# A nanobody against a Ramlibacter heme oxygenase

The target was a biliverdin-producing heme oxygenase from Ramlibacter.

Target sequence: MTGAGPPSIDTLAALRAATAAQHRAIEAQLHLEQLDSRARLAATLQGFDAFLADWEPRVAAALPREDRDWFEAHRRGPWAAQDLQALGAPRLAPRAAPQIGLPCAASAFGSLYVLEGSALGGQVIGRHLRDTLGVTDTDGGRYFTGRGLHTGRLWKEFRERLQARVSTPADIERACHAARSTFEALGEALRETAR

Starting nanobody, numbered sequentially along the chain: QVQLVESGGGLVQAGGSLRLSCAASGFTEKVWRMEWYRQAPGKEREGVAGISPLGHGTRYADSVKGRFTISRDNAKNTVYLQMNSLKPEDTAVYYCNVIPMGFIDGVEIYWGQGTQVTVSA

The two are predicted to dock like this:
């Protein structure tokens, strides 16, 4: 239920503000500039793959049917698994993240924000992998390259769905909480593969 | 405020050399990638060269391979383009861009104002 008076708070801006510290922490841990060796690419993909194998079914189940269908059409978890196979690296067991609570649509959208936002740099990261490793979307770069020319459109569609489903202060707080938990769990998965 | 300052352009005879510089400032985060583009009159902007954050990967347009060399000085957030064996078809406005380090919530690409390179026959 939206509020009666002026339009709802910009939900994306609220999510950005609420997760700024977690965002910086994962950036520092991820070390994108070091995705210029095959070993680091494989280790990073292992962390994502293990995380996504648990997370994608859970977030899908928590989304309203229409938004679930949208997510299922564009989810990227299978690309991480495909990349590991192309790189000759084994998949790790799915990594459970029980700290991510998804009791409602607002929480599902907050969690989804983290992974949808991570797709935005794909063409730049894809170019980086090609230039440093000769890796393309068919031989290890599919996950990070991701959505190609559709990146902007899919981000716009996500933002519209987010604002439509998460617009009250209570729902925004639920989304922010889930987003912080999602960043933290992803960070844990990435740290485990950096050993 | 984010600023990109290109320099080193000018008029040169075919076969000559120029060295372009692009200094980036005003960023609150590390600059991830730096690239050179060019735009000749009446043509679309095209990529010329790019360099990865640590300098381990470089890329060149086929038309400039073997003649142009990109390098960077990360302490100064500056990229250089050494252009040798220049040809009249290299005549263009040369632009640098920078891509700040960022993974989530979008990648904003910043562009300089450009520096003119003119190669006379």
């Amino acid at each position: 239920m939206t509020g009666a008076g002026p339009p709802s708070i910009d939900t994306l801006a609220a999510l950005r503000a609420a997760t700024a510290a977690q965002h910086r922490a994962i950036e520092a841990q991820l070390h994108l500039e070091q995705l210029d060796s095959r070993a680091r690419l494989a280790a990073t993909l292992q962390g994502f793959d293990a995380f996504l194998a648990d997370w994608e079914p859970r977030v899908a189940a928590a989304l309203p049917r229409e938004d679930r269908d949208w997510f299922e059409a564009h989810r990227r978890g299978p690309w991480a698994a495909q990349d590991l196979q192309a790189l000759g690296a084994p998949r790790l067991a799915p990594r459970a993240a029980p700290q991510i609570g998804l009791p409602c649509a607002a929480s599902a959208f907050g969690s989804l924000y983290v992974l949808e936002g991570s797709a935005l740099g794909g063409q730049v990261i894809g170019r980086h992998l090609r230039d440093t490793l000769g890796v393309t979307d068919t031989d290890g770069g599919r996950y990070f390259t991701g959505r190609g020319l559709h990146t902007g459109r899919l981000w716009k569609e996500f933002r519209e769905r987010l604002q439509a489903r998460v617009s009250t202060p209570a729902d925004i707080e639920r989304a922010c909480h889930a987003a912080r938990s999602t960043f933290e769990a992803l960070g844990e998965a990435l740290r485990e593969t950096a050993r | 405020q984010v600023q990109l300052v290109e320099s080193g352009g000018g008029l040169v005879q075919a076969g000559g050399s120029l060295r372009l510089s692009c200094a980036a400032s005003g960023f609150t985060e590390k600059v991830w990638r730096m690239e050179w583009y060019r735009q000749a009159p009446g043509k679309e902007r095209e990529g010329v060269a790019g360099i990865s954050p640590l300098g381990h990967g470089t890329r060149y347009a086929d038309s400039v391979k073997g003649r142009f060399t990109i390098s960077r000085d990360n302490a100064k957030n500056t990229v250089y383009l050494q252009m040798n064996s220049l040809k009249p078809e290299d005549t263009a406005v040369y632009y640098c861009n920078v891509i700040p380090m960022g993974f989530i919530d979008g990648v904003e690409i910043y562009w300089g104002q450009g520096t003119q390179v003119t190669v006379s026959a």

Every structure and binding effect described here was predicted by computer, and none was measured.

## The CDR3 loop and its neighbours

The first mutant had methionine in place of the binder's Ser52 in CDR2, with tryptophan in place of Phe103 and methionine in place of Gly106 in CDR3. It was predicted to be a worse binder than the starting design, which remained the running best. Neither had a dependable pose on the target, so contacts could not explain the difference.

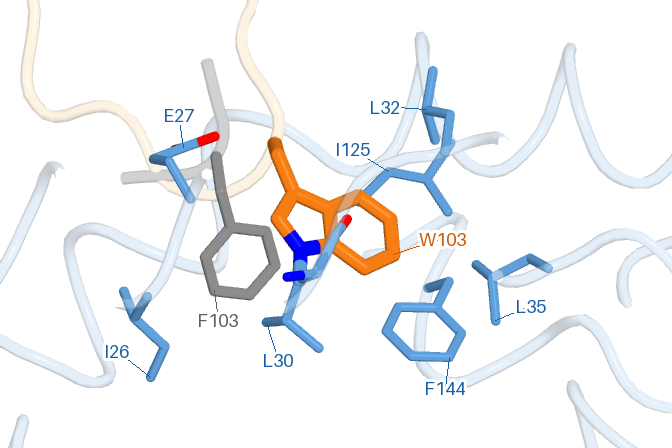
Tryptophan in place of Phe103 with target Ile26, Glu27 and Leu30, showing the old side chain in gray, the new in orange and the target's residues in blue. The close-ups each come from a single predicted structure, whose polar contacts are dashed; a bond that most other predictions lack is treated as absent in the text.

Given valine in place of Leu54, aspartate in place of Gly102 and isoleucine in place of Gly106, predicted binding dropped. This binder could not be placed reliably either, leaving the cause unknown.

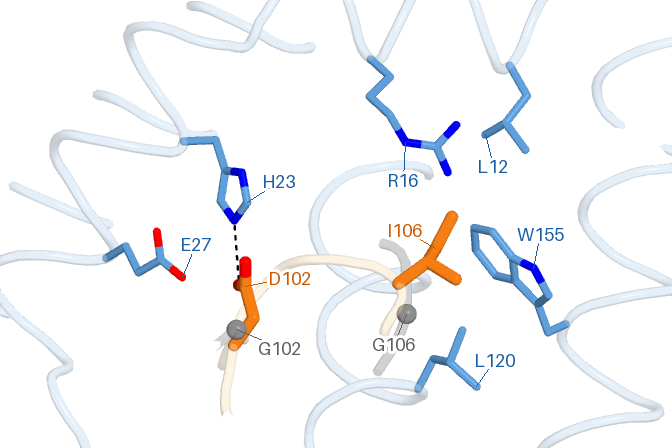
Aspartate in place of Gly102 and isoleucine in place of Gly106, with target Arg16, His23 and Glu27.

For glutamate in place of Gly102, valine in place of Ile104 and glutamate in place of Asp105, the computed verdict was favorable, and this mutant became the running best. A defined pose emerged. The binder's Val104 lay against target His23, Tyr113, Gly117, Ser118 and Phe183, with a backbone hydrogen bond to His23. Its Glu105 formed a salt bridge with target Arg16, hydrogen-bonded to Tyr113, rested on Trp155 and made backbone bonds to Gly117 and Gly121. The binder's Glu102 sat near the like charge of target Glu27, yet the three swaps together were a net gain.

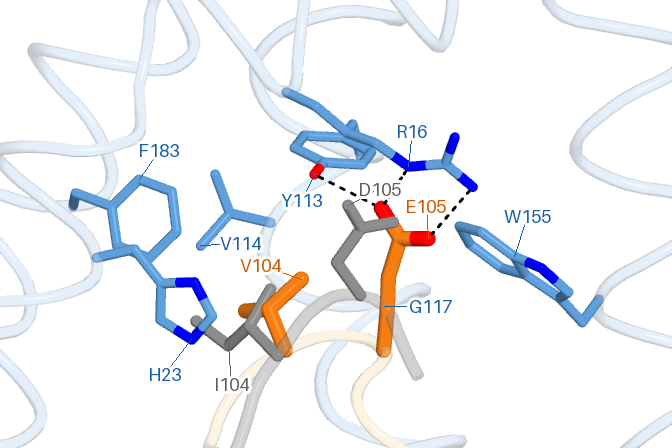
Valine in place of Ile104 and glutamate in place of Asp105, with target Arg16, His23, Tyr113 and Phe183.

## The hydrophobic pocket and the rim at target Glu33

The form with methionine in place of Val31 in CDR1, phenylalanine in place of Leu54 and proline in place of Phe103 was predicted to grip far less tightly, and the pose was lost. Val31 and Leu54 had leaned on target Glu33. Phe103 had filled a pocket including target Ile26, Leu30, Phe48, Phe183 and Leu186, its backbone bonded to Glu27. Proline lacks both an aromatic ring and a backbone NH, making it a plausible cause.

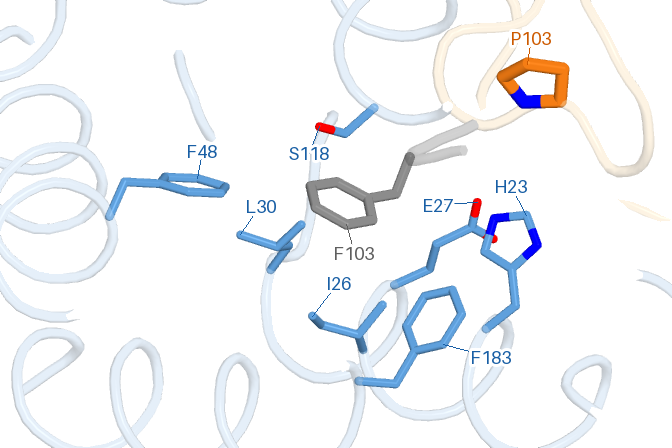
Proline in place of Phe103, laid onto the earlier pose, with target Ile26, Glu27, Phe48 and Phe183.

With threonine in place of Ser52 and asparagine in place of Leu54, the target was engaged worse in the model than by the running best. Ser52 had only grazed target His128 and Thr132, and Leu54 had rested on Glu33. Such peripheral contacts did not explain why the pose became uncertain.

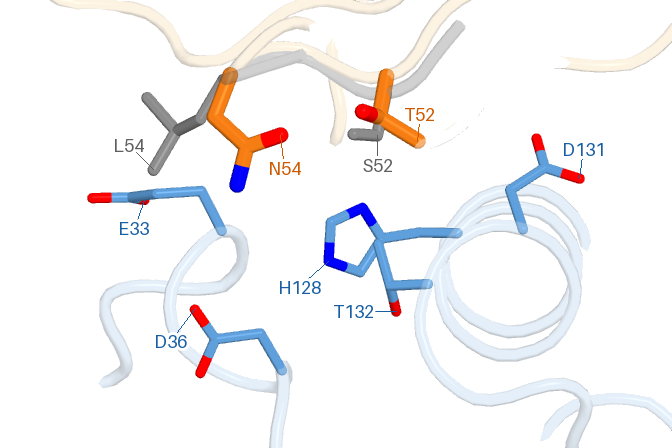
Threonine in place of Ser52 and asparagine in place of Leu54, with target Glu33, His128 and Thr132.

The mutant with asparagine in place of Val31, glutamine in place of Pro53 and histidine in place of Phe103 was predicted to be a far worse binder, with no settled pose. Val31 and Pro53 had both touched target Glu33. Histidine kept a ring at binder position 103, but a polar one, which probably suited the greasy pocket poorly.

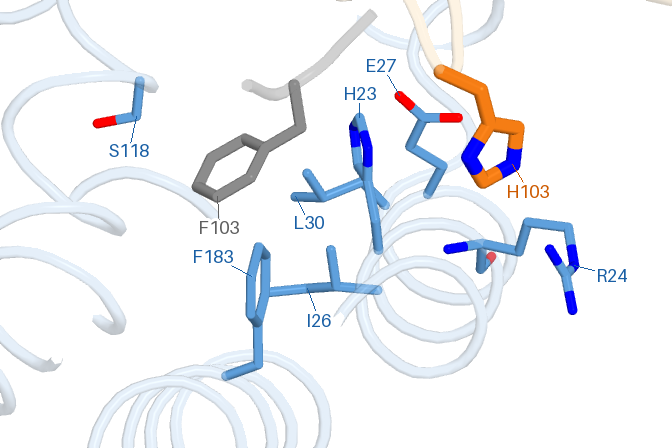
Histidine in place of Phe103, laid onto the earlier pose, with target Ile26, Leu30 and Phe183.

## The central stretch of CDR3

Given asparagine in place of Leu54, alanine in place of Met101 and glycine in place of Glu102, predicted binding fell steeply and the pose dissolved. Met101 had spread across target Leu32, Val124, Ile125 and His128, a surface alanine is too short to cover. Glycine removed the like charge near target Glu27, but may have loosened the loop.

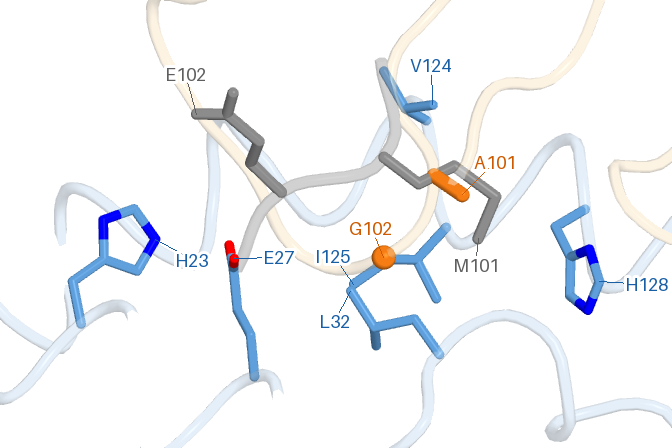
Alanine in place of Met101 and glycine in place of Glu102, laid onto the earlier pose, with target Glu27, Val124 and Ile125.

For valine in place of Pro53, asparagine in place of Leu54 and glycine in place of Glu102, the computed verdict was strongly unfavorable. The pose vanished even with the binder's Met101 intact. Suspicion therefore fell on the flexible glycine, although the two CDR2 swaps beside target Glu33 could not be excluded.

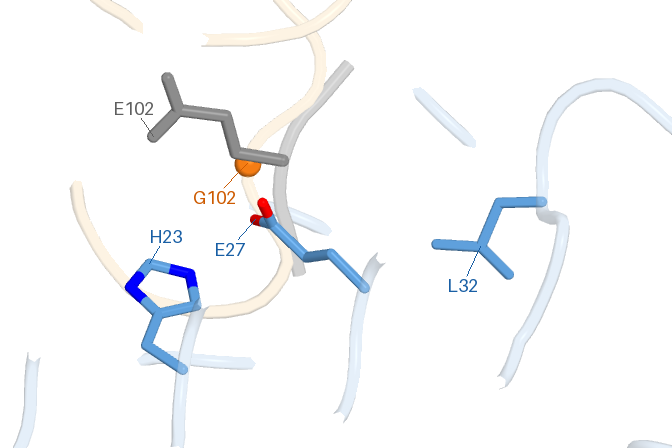
Glycine in place of Glu102, with target His23, Glu27 and Leu32.

The form with arginine in place of Val31, aspartate in place of Met101 and histidine in place of Val104 was predicted to grip far less tightly and had no reliable placement. Aspartate brought a charge to the position facing target Val124 and Ile125, while histidine brought a polar ring to Val104's niche by target Gly117 and Phe183. Either could have outweighed any attraction between the arginine and target Glu33.

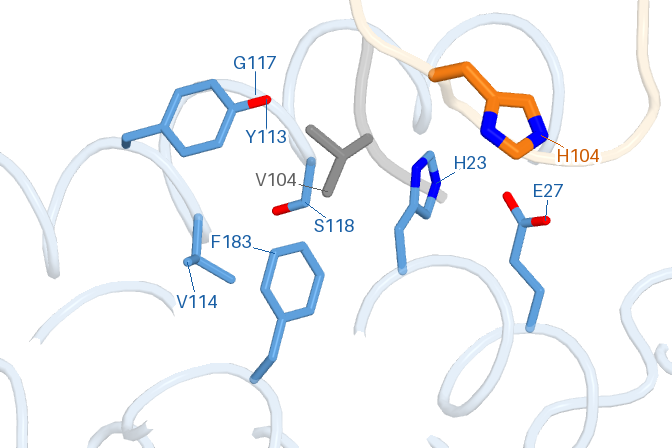
Histidine in place of Val104, laid onto the earlier pose, with target His23, Tyr113, Gly117 and Phe183.

With serine in place of Met101, glycine in place of Glu102 and aspartate in place of Glu105, modelled engagement was far worse, and no clear pose remained. Aspartate preserved the charge that had paired with target Arg16, so the loss of methionine's hydrophobic surface and the added glycine seemed likelier causes.

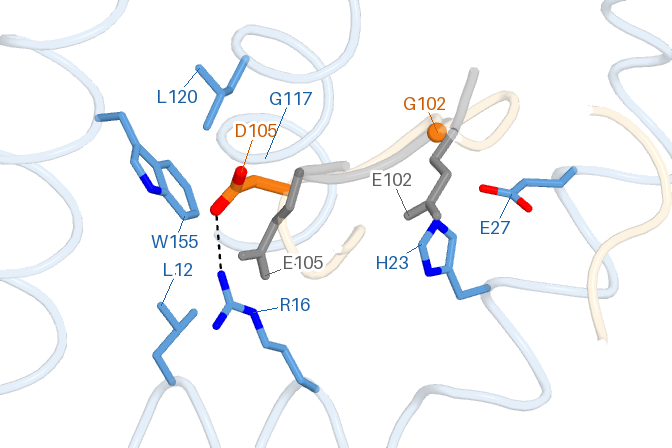
Aspartate in place of Glu105 and glycine in place of Glu102, with target Arg16, His23 and Glu27.

The mutant with valine in place of Phe103, isoleucine in place of Val104 and serine in place of Gly106 was predicted to bind about as well as the running best, and was not carried forward. Val103 kept the backbone bond to target Glu27 and still met Leu30 and Phe48, but no longer reached Ile26 or Phe183. The binder's Ile104 touched both, perhaps compensating. Its Ser106 gained target Leu120, while its Glu105 lost target Tyr113, Gly117 and Trp155. An aromatic ring at position 103 was thus dispensable in this combination.

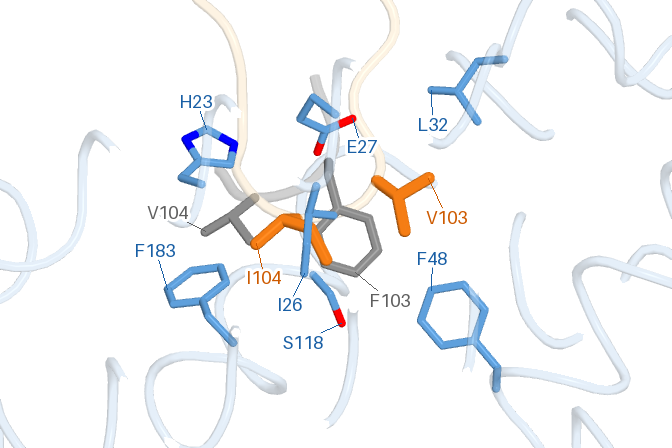
Valine in place of Phe103 and isoleucine in place of Val104, with target Ile26, Phe48 and Phe183.

## The CDR2 edge and the site around target Arg16

Given asparagine in place of Leu54, valine in place of Pro100 and aspartate in place of Glu105, predicted binding rose, and all three swaps entered the running best. Asp105 retained the salt bridge to target Arg16 and the hydrogen bond to Tyr113. Asn54 merely brushed the target, and Val100 made no lasting contact. The gain may have been indirect: the binder's Lys30 formed a salt bridge with target Glu33 and its Trp32 met target Leu32, although its His56 lost a hydrogen bond to target Asp36.

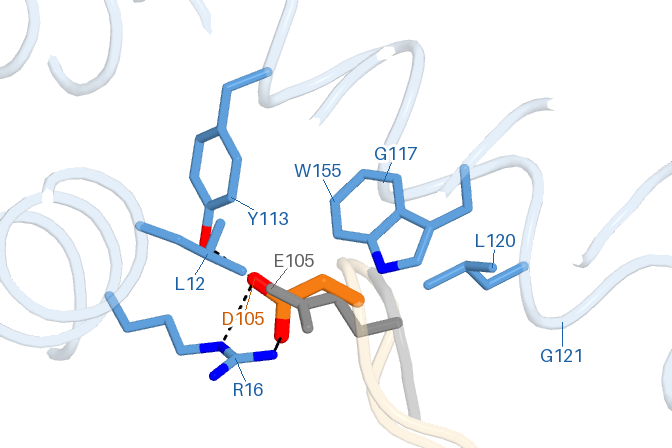
Aspartate in place of Glu105, with target Arg16, Tyr113 and Trp155.

For tyrosine in place of Ser52 and arginine in place of Asn54, the computed verdict was unfavorable, and the pose became uncertain. The old side chains had only skimmed target Glu33, His128 and Thr132. Both replacements were much larger and may have crowded this edge.

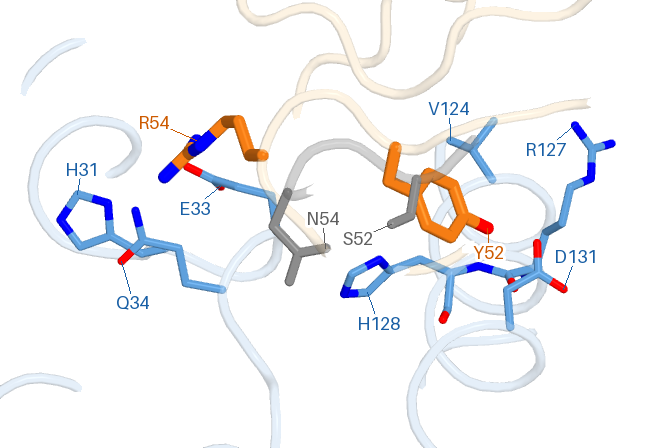
Arginine in place of Asn54 and tyrosine in place of Ser52, laid onto the earlier pose, with target Glu33, Gln34 and His128.

The form with proline in place of Val100 and glycine in place of Glu102 was predicted to grip far less tightly, losing its pose. Val100 had no steady partner, whereas Glu102 by then rested on target His23. Since Pro100 had been compatible with a defined pose earlier, the glycine again looked the likelier cause.

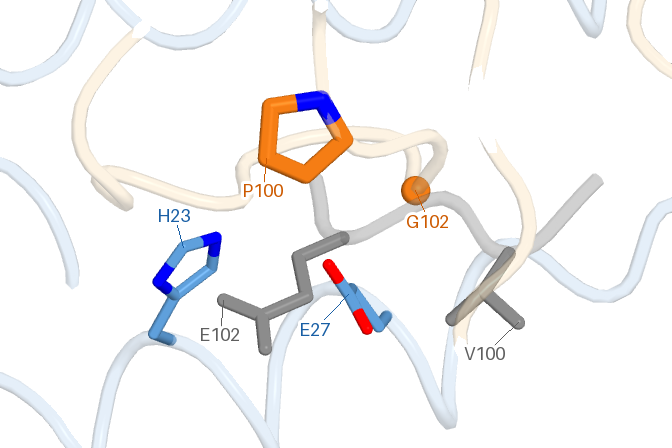
Glycine in place of Glu102 and proline in place of Val100, with target His23 and Glu27.

With proline in place of Glu102, leucine in place of Phe103 and arginine in place of Asp105, modelled engagement was far worse and the binder could not be placed. Arginine turned the partner of target Arg16 into a like charge, and proline could have bent the backbone just before the pocket. Leucine, still hydrophobic, was a less obvious liability.

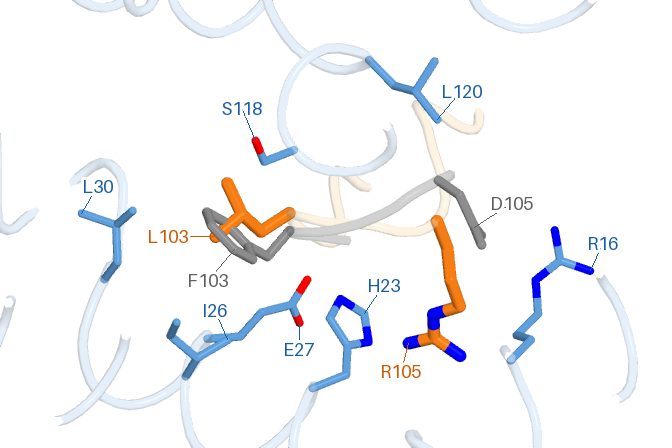
Leucine in place of Phe103 and arginine in place of Asp105, with target Arg16, Ile26 and Leu30.

The mutant with valine in place of Pro53 and glutamate in place of Asp105 was predicted to be a better binder, and became the running best. Val53 leaned on target Glu33 as proline had. The longer Glu105 kept target Arg16 and Tyr113 while adding Leu120, Trp155 and a backbone bond to Gly117. The binder's Lys30 also gained a hydrogen bond to the backbone of target Leu30, and its Asn54 reached target Gln34, so the benefit may have been shared.

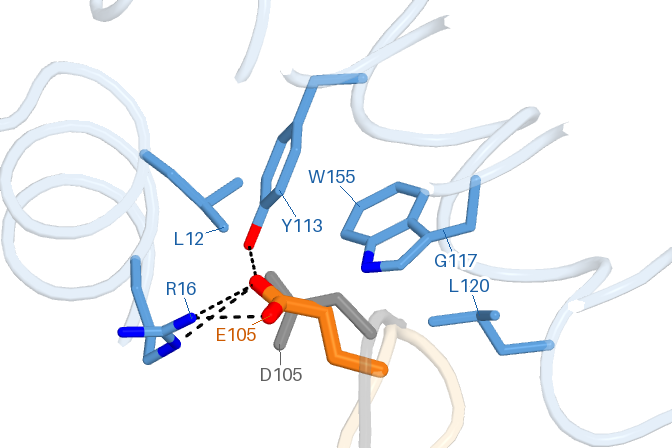
Glutamate in place of Asp105, with target Arg16, Tyr113, Leu120 and Trp155.

Given threonine in place of Ser52 and serine in place of Gly106, predicted binding rose, and both swaps were kept. Threonine's extra methyl group plausibly turned a glancing touch on target His128 into real packing. Ser106, like glycine, had no steady target contact. Threonine had earlier accompanied a loss, so any benefit apparently depended on its surroundings.

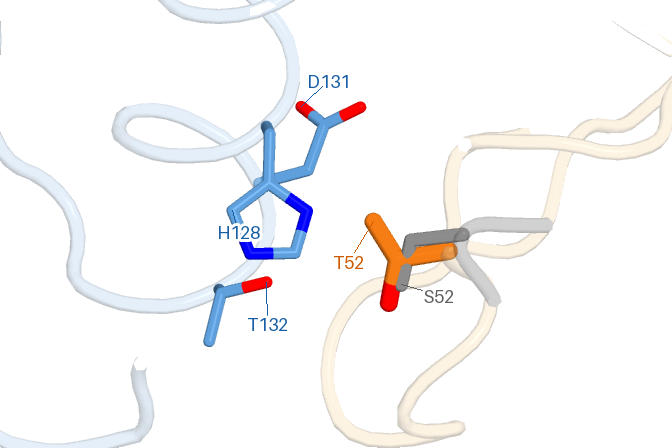
Threonine in place of Ser52, with target His128, Asp131 and Thr132.

For phenylalanine in place of Val31, serine in place of Thr52 and aspartate in place of Glu105, the computed verdict was unfavorable. Asp105 reproduced glutamate's contacts, but Ser52 only grazed target His128 and Phe31 found no steady partner. The binder's Lys30 lost its bonds to target Glu27 and Leu30, and its Asn54 lost one to the backbone of target Leu35. These losses probably outweighed some new packing by CDR3.

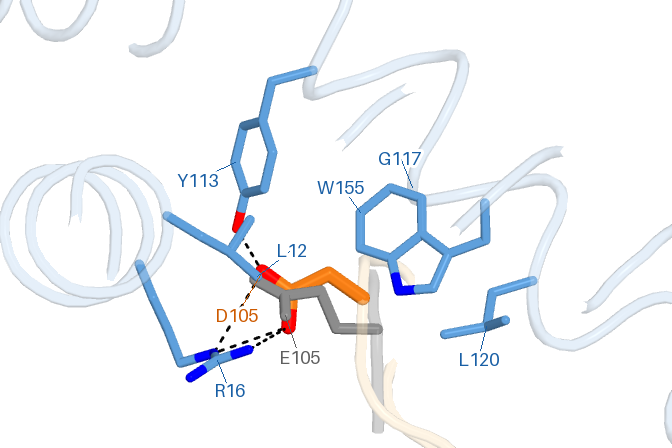
Aspartate in place of Glu105, with target Arg16, Tyr113 and Trp155.

## The whole interface

The best design overall carried Thr52, Val53, Asn54, Val100, Glu102, Val104, Glu105 and Ser106. It was predicted to bind far better than the starting nanobody, with moderate confidence in its modelled interface.

Final sequence: QVQLVESGGGLVQAGGSLRLSCAASGFTEKVWRMEWYRQAPGKEREGVAGITVNGHGTRYADSVKGRFTISRDNAKNTVYLQMNSLKPEDTAVYYCNVIVMEFVESVEIYWGQGTQVTVSA

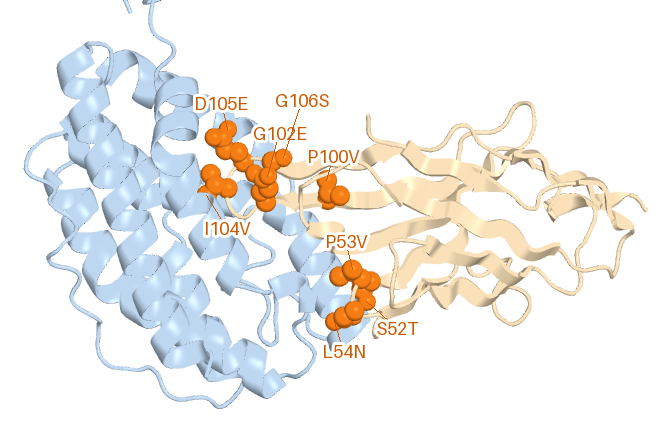
The final complex, with the target in pale blue, the binder in pale orange and the side chains that differ from the start as orange spheres.

Because every mutant combined swaps, the preferences at single positions were inferred. The predictions favored a binder anchored by CDR3. Its Met101 covered target Val124 and Ile125, its Phe103 filled the pocket around target Phe48 and Phe183, and its Val104 sat by target Gly117. Valine at 103 with isoleucine at 104 was a comparable alternative. Glutamate was favored at binder position 102, against target His23, and an acid at 105, facing target Arg16 and Tyr113. The best design used glutamate there, though aspartate could make the same contacts.

Around this anchor, the predictions favored modest side chains at binder positions 52 to 54, beside target His128, Glu33 and Gln34. Unchanged binder residues supplied the rest: Trp32 packed on target Leu32 and Ile125, Lys30 paired with target Glu27 and Glu33, Glu35 with target Arg127, and Arg33 and Arg59 with target Asp131.

The predictions disfavored mutants with small or charged residues at binder position 101, glycine or proline at 102, proline or histidine at 103, histidine at 104, a positive charge at 105, or bulky side chains along the CDR2 edge.